# Design review: a nanobody against a serralysin C-terminal domain protein

The starting design is a nanobody (VHH) that does not sit on its target in any reliably modelled way. The target is a peptidase M10 serralysin C-terminal domain-containing protein from Gammaproteobacteria, and the sequence shown may be just one domain of it. Every structure and binding outcome here is a prediction from a modelled interface, not a measurement.

Target sequence: MTGSAYADSLSGNSAANILNGGAGNDTLVGGSGDDRLIGGAGTDNLTAGTGADTYAFGALSDMGVGALRDVINGFKSTEGDLLDFTGLDANPLTTAVDAFTFIGSNAFDPADATGQLRFADGILYGSVNAGATPEFEIQLVGVQELHASDFTVLS

Starting design: EVQLVESGGGLVQPGGSLTLSCAASGFTVSDYIMAWYRQAPGKKRELVAGIYTSGKTTYMDSVKGRFTISRDNAKNSVYLQMNSLRAEDTAVYYCARIGYPPGRGRPDHHWGQGTLVTVSS

This is the structural model for those sequences.
Amino acid sequence: MTGSAYADSLSGNSAANILNGGAGNDTLVGGSGDDRLIGGAGTDNLTAGTGADTYAFGALSDMGVGALRDVINGFKSTEGDLLDFTGLDANPLTTAVDAFTFIGSNAFDPADATGQLRFADGILYGSVNAGATPEFEIQLVGVQELHASDFTVLS
Amino acid sequence: EVQLVESGGGLVQPGGSLTLSCAASGFTVSDYIMAWYRQAPGKKRELVAGIYTSGKTTYMDSVKGRFTISRDNAKNSVYLQMNSLRAEDTAVYYCARIGYPPGRGRPDHHWGQGTLVTVSS
């Protein structure tokens, strides 16, 4: 199921669904089943629902910071929910595709933040630049802590 | 059209210096990660030095302290100052623009044609 270039509302059923919002500020609801939600470009609101669900992020230009960040509701590690950044190369200087490193709530490395993910105060921050300013942010509503096991692939 | 034109290569003795230049057109250099790579005969292309959009720089270990990458936004150009040159620095040097295209999770590398540096006595 794929949305348009406009703000869309996509709802899955009780089967395993793949929802892609496309462009625009979209609302995606997976329902039950093991769903895969792709917000796409814009500021998206994502709720996969029950089941072992995956929230996937595959383009840097699809994600924002601050008020433009995507929002995930109801993320539950106990249901097997996962964050998937494997579509995004964590180190732009190499020709190989690199996975991100999760550093918990620690601050980005001030010498080189490239490829780091950190989670603090309900916000997941990502860097693909050596500076401490994140290139993308995602809000996980009601989540206090993330662990490395909450990601599909890390380095 | 995106173009990267390298210059400044040549033959130099060990311990000597060269400055490589990369003149860019079709884009603004400060909007992208810019880097110098090199490729010696029979070897893979390797990163030499990079400059991020923030202005932070990185270097391969073997050139640290000898090479300096810089950019001049007014001239839309990137430079590699190479000092204390060694025989192992002999390679074709490529300027690269690196960025994530819209809708993609993989960076694109746009390459110049390269400039040859030969370090020989």
């Amino acid at each position: 199921m794929t949305g348009s270039a406009y703000a869309d509302s996509l709802s899955g059923n009780s089967a395993a669904n793949i929802l892609n919002g496309g462009a625009g500020n979209d609302t995606l609801v997976g329902g039950s089943g093991d769903d895969r939600l792709i917000g796409g470009a814009g500021t998206d609101n994502l709720t996969a629902g029950t089941g072992a669900d995956t929230y996937a992020f595959g383009a840097l230009s699809d994600m924002g910071v601050g008020a433009l960040r995507d929002v995930i509701n109801g993320f539950k590690s106990t249901e097997g929910d996962l964050l998937d950044f494997t579509g995004l190369d964590a180190n732009p200087l190499t020709t190989a595709v690199d996975a991100f490193t999760f550093i918990g709530s620690n601050a980005f490395d001030p010498a080189d933040a490239t490829g780091q993910l950190r989670f603090a105060d309900g916000i997941l921050y990502g860097s693909v630049n050596a500076g401490a300013t994140p290139e993308f942010e995602i809000q996980l509503v009601g989540v206090q802590e993330l662990h490395a096991s909450d990601f599909t692939v890390l380095s | 059209e995106v173009q990267l034109v390298e210059s400044g290569g040549g033959l130099v003795q060990p311990g000597g210096s060269l400055t490589l230049s990369c003149a860019a057109s079709g884009f603004t250099v400060s909007d992208y990660i810019m880097a110098w790579y090199r490729q010696a005969p029979g070897k893979k292309r390797e990163l030499v030095a990079g400059i991020y959009t923030s202005g932070k720089t990185t270097y391969m270990d073997s050139v640290k302290g000898r090479f300096t990458i810089s950019r001049d936004n007014a001239k839309n150009s990137v430079y590699l100052q190479m000092n204390s040159l060694r025989a192992e620095d002999t390679a074709v040097y490529y300027c690269a623009r690196i960025g994530y295209p819209p809708g993609r999770g993989r960076p694109d590398h746009h390459w110049g044609q390269g400039t040859l540096v030969t370090v020989s006595s």

Residues are numbered sequentially along each chain, not by an antibody scheme. Each trial edits the current lead, meaning the best design so far, and is compared with it.

## Trial 1: Y52N

Y52N gives a poorer predicted binder. The edit replaces an aromatic ring in CDR2 with a small polar amide, leaving less surface to bury. Neither version has a dependable placement on the target, so no particular contact explains the result.

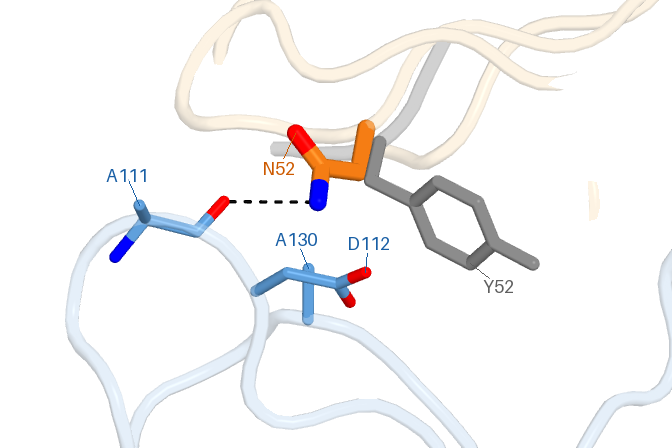
Y52N near target Ala111, Asp112 and Ala130, with the old binder laid onto the new pose and, as in all close-ups, the old side chain gray, the new one orange and target residues blue. Dashes in these pictures mark polar contacts in a single prediction; the text follows the consensus of the predictions, so the two can differ.

## Trial 2: Y52I+P107N

For Y52I+P107N, the predicted effect is negative. Isoleucine keeps binder position 52 hydrophobic without a ring, while asparagine removes a proline's restraint on the CDR3 backbone. The pose stays uncertain, and the effects of the two edits cannot be separated.

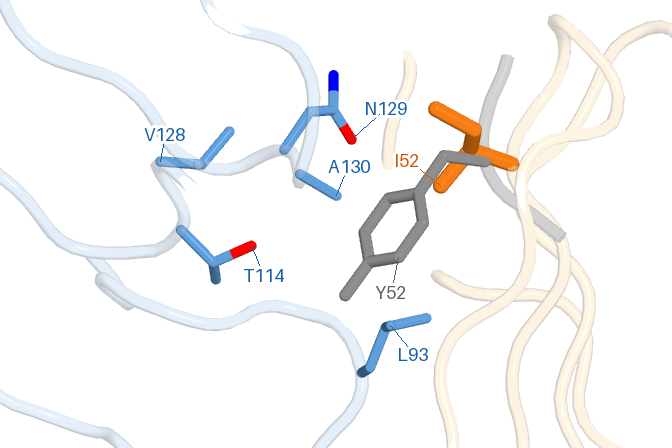
Y52I with target Leu93, Thr114, Val128, Asn129 and Ala130.

## Trial 3: G103Y+R106Y

The G103Y+R106Y variant is a poorer predicted binder than the current lead. CDR3 gives up a flexible glycine and a positive charge for two large rings. Tyrosine is common in antibody interfaces, but adding it here yields no settled pose from which to read contacts.

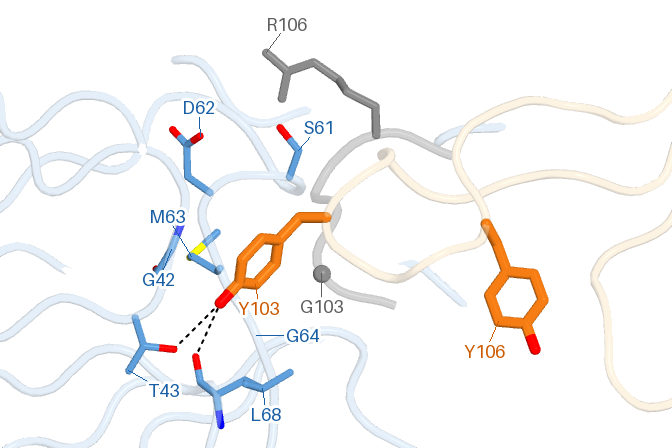
G103Y+R106Y near target Gly42, Thr43, Ser61 to Gly64 and Leu68, with the old binder laid onto the new pose.

## Trial 4: T53V+P101Y

T53V+P101Y has a negative predicted effect. Valine swaps a CDR2 hydroxyl for a methyl group, and tyrosine replaces a rigid CDR3 proline. Either lost polarity or a changed loop shape could matter, but the placement is too uncertain to tell.

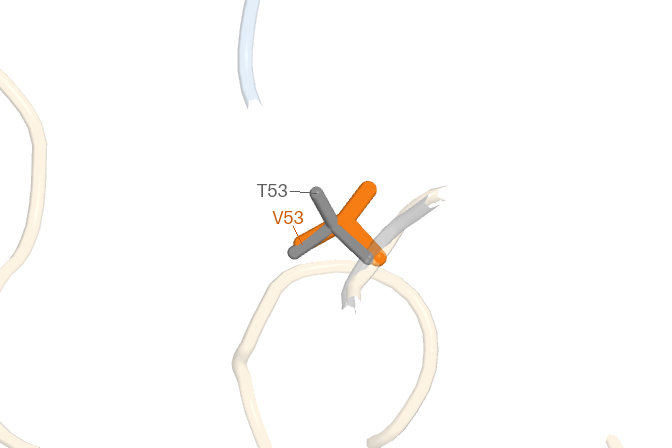
T53V with the old binder laid onto the new pose and no target residue close enough to draw.

## Trial 5: R104W

With R104W, the design is a poorer predicted binder. A flexible, charged CDR3 side chain becomes a bulky indole. The nanobody still finds no clear position on the target, so contacts offer no explanation.

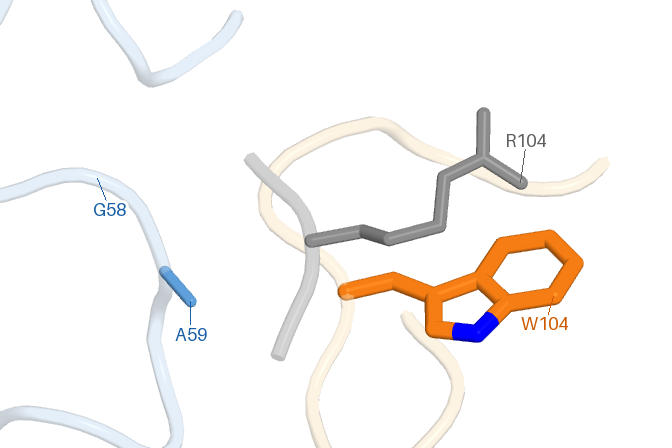
R104W beside target Gly58 and Ala59.

## Trial 6: R104Y+H109M

The predicted effect of R104Y+H109M is negative. Both edits make CDR3 less polar, and there is no trustworthy pose to show which is responsible. The starting design remains the current lead.

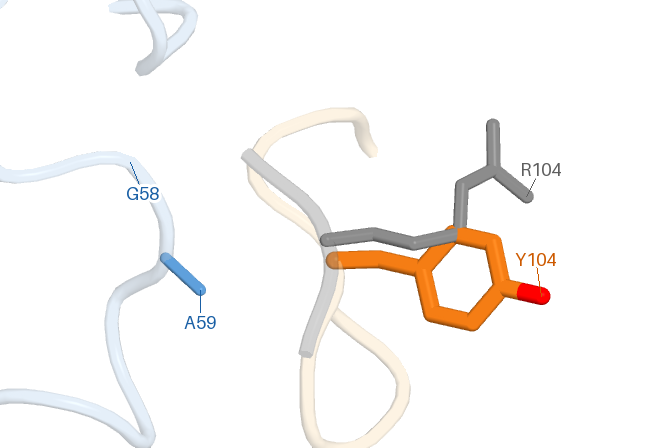
R104Y beside target Gly58 and Ala59.

## Trial 7: T58K

T58K makes a better predicted binder and is carried forward. The nanobody now has a defined pose, on a target surface made mostly of loops. Binder Lys58, in CDR2, forms a salt bridge with target Asp112 and rests against target Leu93.

Lysine suits this spot because it offers a hydrocarbon stem to the leucine and a positive tip to the aspartate. Threonine is short and neutral, so the added reach and charge plausibly help fix the binder's orientation.

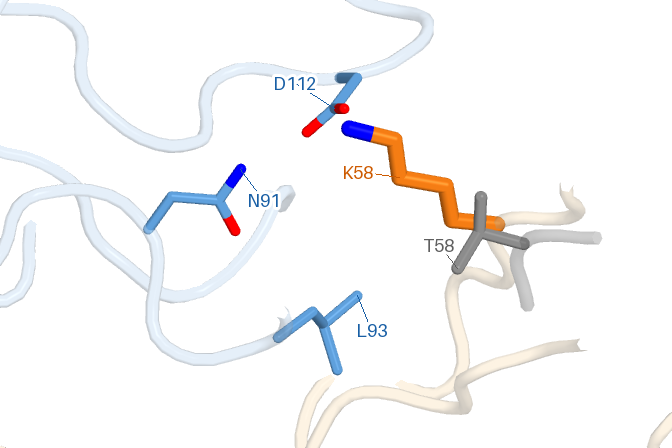
T58K with target Asn91, Leu93 and Asp112.

## Trial 8: I98L+Y100N

I98L+Y100N has a strongly negative predicted effect. In the current lead, CDR3 Ile98 lies against target Pro92 and Leu93. Binder Tyr100 contacts target Leu60, Pro92 and Val128 and hydrogen bonds to the backbone of target Asp89.

After the edits, the pose is no longer reliable. Asparagine is probably too small and polar to cover the hydrophobic patch under the ring, although leucine's different branching may also contribute.

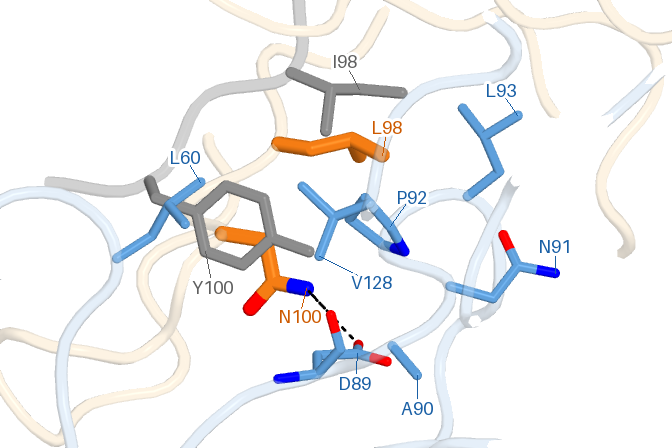
I98L+Y100N with target Leu60, Asp89 to Leu93 and Val128.

## Trial 9: I33Y+H109R

For I33Y+H109R the predicted effect is positive, and both edits join T58K in the current lead. In CDR1, Tyr33 keeps the contact that isoleucine makes with target Pro92 and adds a hydrogen bond to the backbone of target Val128. In CDR3, Arg109 retains histidine's hydrogen bond to the target Pro92 backbone, adds one to the Thr94 backbone and leans on Thr95.

Elsewhere, binder Tyr100 gains contact with target Leu88, while binder Lys58 leaves target Leu93. Both new side chains are longer and can donate hydrogen bonds, which seems to suit the exposed backbone of these loops. Neither edit can take the credit alone.

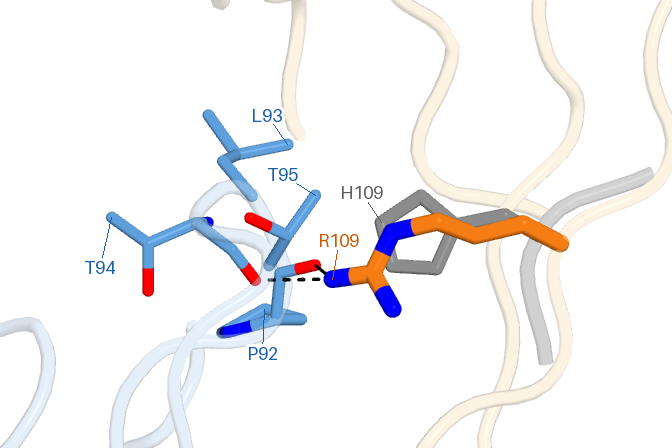
H109R with target Pro92, Leu93, Thr94 and Thr95.

## Trial 10: P107W

P107W yields a poorer predicted binder. Pro107 in CDR3 sits against target Asp89 and Pro92. Tryptophan keeps both, reaches target Leu60, Asn91 and Val128, and hydrogen bonds to the Asp89 backbone. Binder Lys58 also regains target Leu93.

However, binder Tyr100 loses its packing against target Pro92 and Val128. The indole appears to compete for surface that the tyrosine already covers, and removing proline may loosen the loop. A residue can gain contacts at its neighbour's expense.

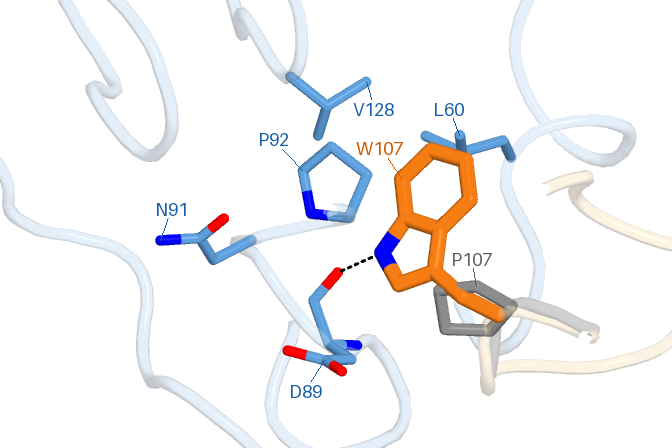
P107W with target Leu60, Asp89, Asn91, Pro92 and Val128.

## Trial 11: I98V+R104Y

The I98V+R104Y variant is a better predicted binder and becomes the current lead. Little changes at the two CDR3 sites. Val98 meets target Pro92 and Leu93 as isoleucine does, and Tyr104, like arginine, only grazes target Gly58, Ala59 and Leu60.

The gains lie elsewhere: binder Tyr33 and Lys58 pick up target Leu93, and framework Tyr37 reaches target Thr95. The smaller valine may let that target loop settle closer, but neither edit is tested alone. R104Y also appears in the poorer variant of trial 6, so its own value is unclear.

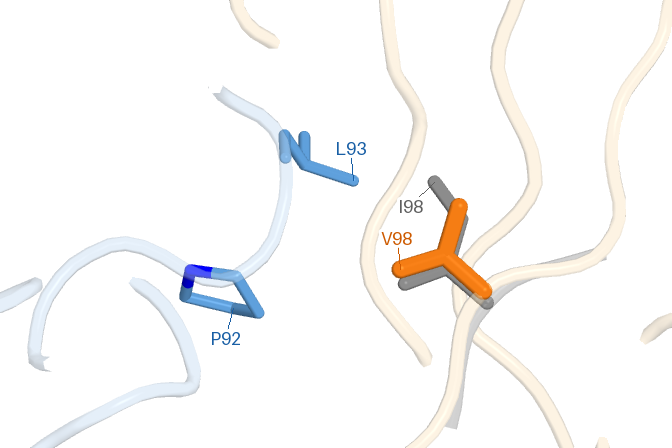
I98V with target Pro92 and Leu93.

## Trial 12: Y33I+R109H

Y33I+R109H, which restores two starting residues, gives a much poorer predicted binder. Binder Ile33 still touches target Pro92 and Leu93 but lacks tyrosine's contact with Asn129 and its hydrogen bond to the Val128 backbone. Binder His109 merely brushes target Pro92, Leu93 and Thr94, where arginine bonds to the backbone of each.

The losses spread. Binder Tyr37 and Tyr52 stop packing against target Thr95 and Thr114 respectively, and binder Ser54 loses a backbone hydrogen bond to target Asn129. A new contact between binder Lys56 and target Gly131 does not compensate. Together with trial 9, this suggests that the tyrosine and arginine pair helps seat the wider interface.

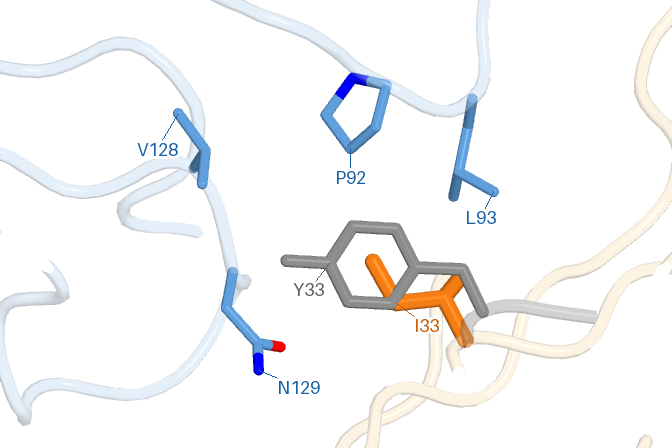
Y33I with target Pro92, Leu93, Val128 and Asn129.

## Trial 13: Y52A+G105Y

With Y52A+G105Y, the predicted effect is strongly negative. In the current lead, CDR2 Tyr52 lies against target Leu93, Thr114, Asn129 and Ala130 and hydrogen bonds to Thr114. CDR3 Gly105 makes backbone-to-backbone hydrogen bonds with target Gly58 and Asp89.

The variant cannot be placed with confidence. Alanine would leave a gap where the ring sits, and a large side chain in place of glycine could keep the backbones apart. Either might account for the outcome.

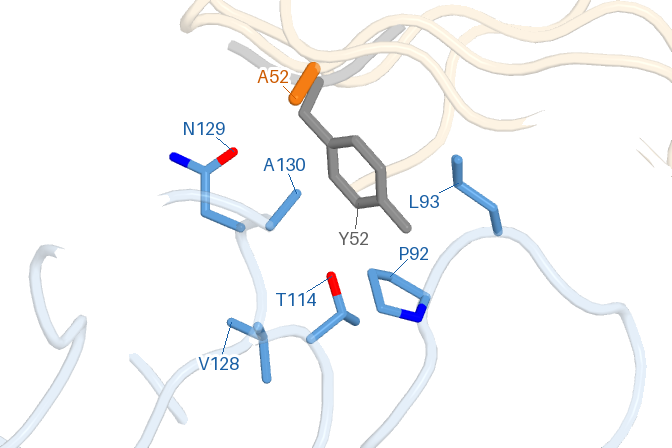
Y52A with target Pro92, Leu93, Thr114 and Val128 to Ala130, the variant laid onto the earlier design's pose.

## Trial 14: Y100E

Y100E makes a far poorer predicted binder. It removes the CDR3 ring that spans target Leu60, Leu88, Pro92 and Val128 and bonds to the Asp89 backbone, and the pose becomes uncertain. Glutamate would bring a negative charge into a hydrophobic patch beside an aspartate. This single edit supports the inference from trial 8 that the site favors a large, mostly nonpolar side chain.

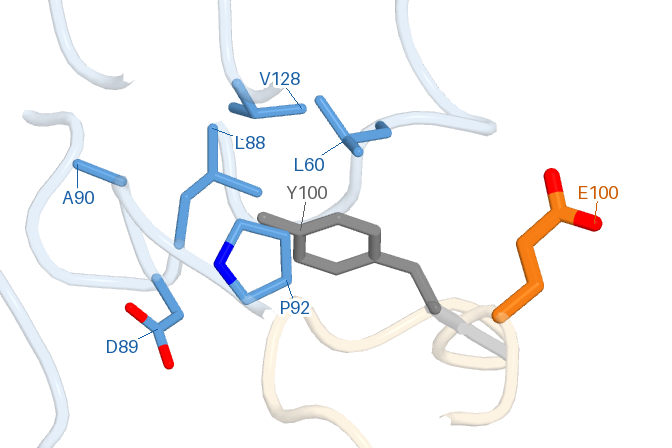
Y100E with target Leu60, Leu88, Asp89, Ala90, Pro92 and Val128.

## Trial 15: R109L

The predicted effect of R109L is strongly negative. Leucine's side chain cannot replace the hydrogen bonds from CDR3 Arg109 to the backbone of target Pro92, Leu93 and Thr94, and no dependable pose remains. Histidine at this position preserves a pose even when it makes little contact, so leucine's nonpolar character may carry a further cost. A long hydrogen bond donor seems to fit best.

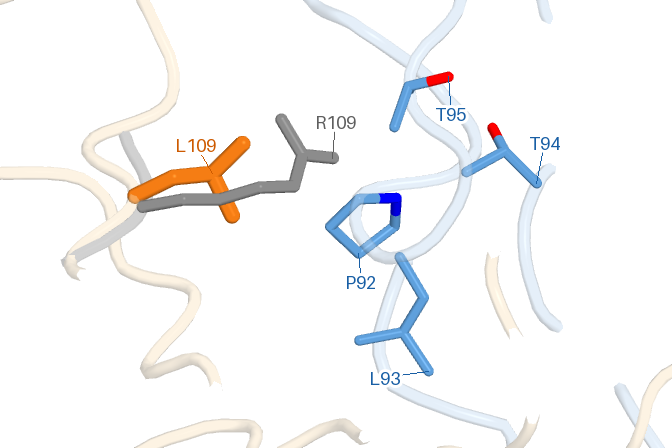
R109L with target Pro92 to Thr95, the variant laid onto the earlier design's pose.

## Trial 16: Y33I+V98F

Y33I+V98F produces a much poorer predicted binder, with no well-defined pose. Isoleucine cannot supply the hydrogen bond from binder Tyr33 to target Val128, and phenylalanine probably crowds target Pro92 and Leu93 where binder Val98 fits. Binder Ile33 is compatible with a pose in trial 12, which casts suspicion on the phenylalanine without isolating it.

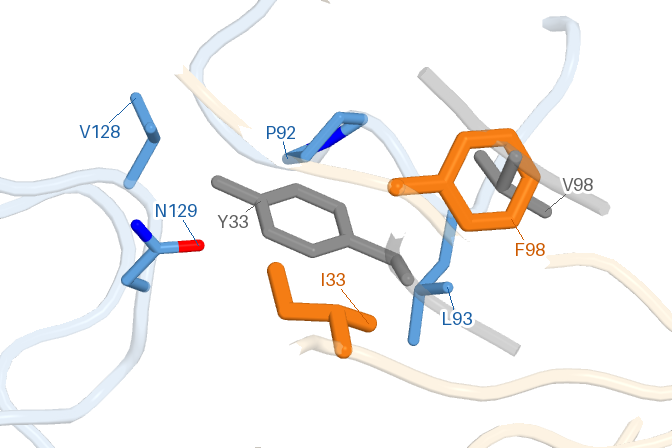
Y33I+V98F with target Pro92, Leu93, Val128 and Asn129.

## The final design

The best design is the one from trial 11, carrying I33Y+T58K+I98V+R104Y+H109R. It is a far better predicted binder than the start, and its interface is modelled with moderate confidence.

Final design: EVQLVESGGGLVQPGGSLTLSCAASGFTVSDYYMAWYRQAPGKKRELVAGIYTSGKTKYMDSVKGRFTISRDNAKNSVYLQMNSLRAEDTAVYYCARVGYPPGYGRPDRHWGQGTLVTVSS

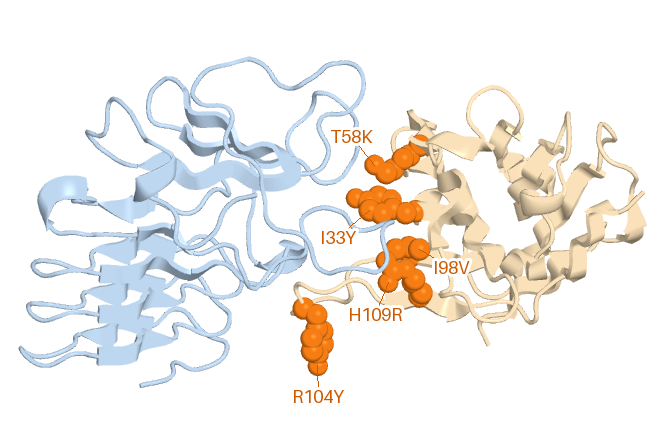
The whole final complex, with the target pale blue, the binder pale orange and the side chains that differ from the start as orange spheres.

## What this target wants from a binder

The predictions favor a binder that surrounds target Pro92 and Leu93 with nonpolar surface while hydrogen bonding to nearby loops, largely through their backbone. Tyrosines at binder positions 33, 52 and 100 do both jobs, with the clearest evidence for Tyr100. Long, positive side chains are favored at two binder sites: Lys58 to pair with target Asp112, and Arg109 to reach the backbone from target Pro92 to Thr94.

Compact residues appear to suit several other CDR3 positions, with valine at 98, glycine at 105 and proline at 107, though only the last is tested alone. Binder Thr53 and Ser54 add modelled hydrogen bonds to target Asn129, as binder Arg106 does to the backbone of target Thr86 and Gly87.

The predictions disfavor replacing the interface tyrosines with smaller or acidic residues, placing a nonpolar side chain at binder position 109, and adding bulk that competes with binder Tyr100. The only new CDR3 ring carried forward is at position 104, which lies almost clear of the target.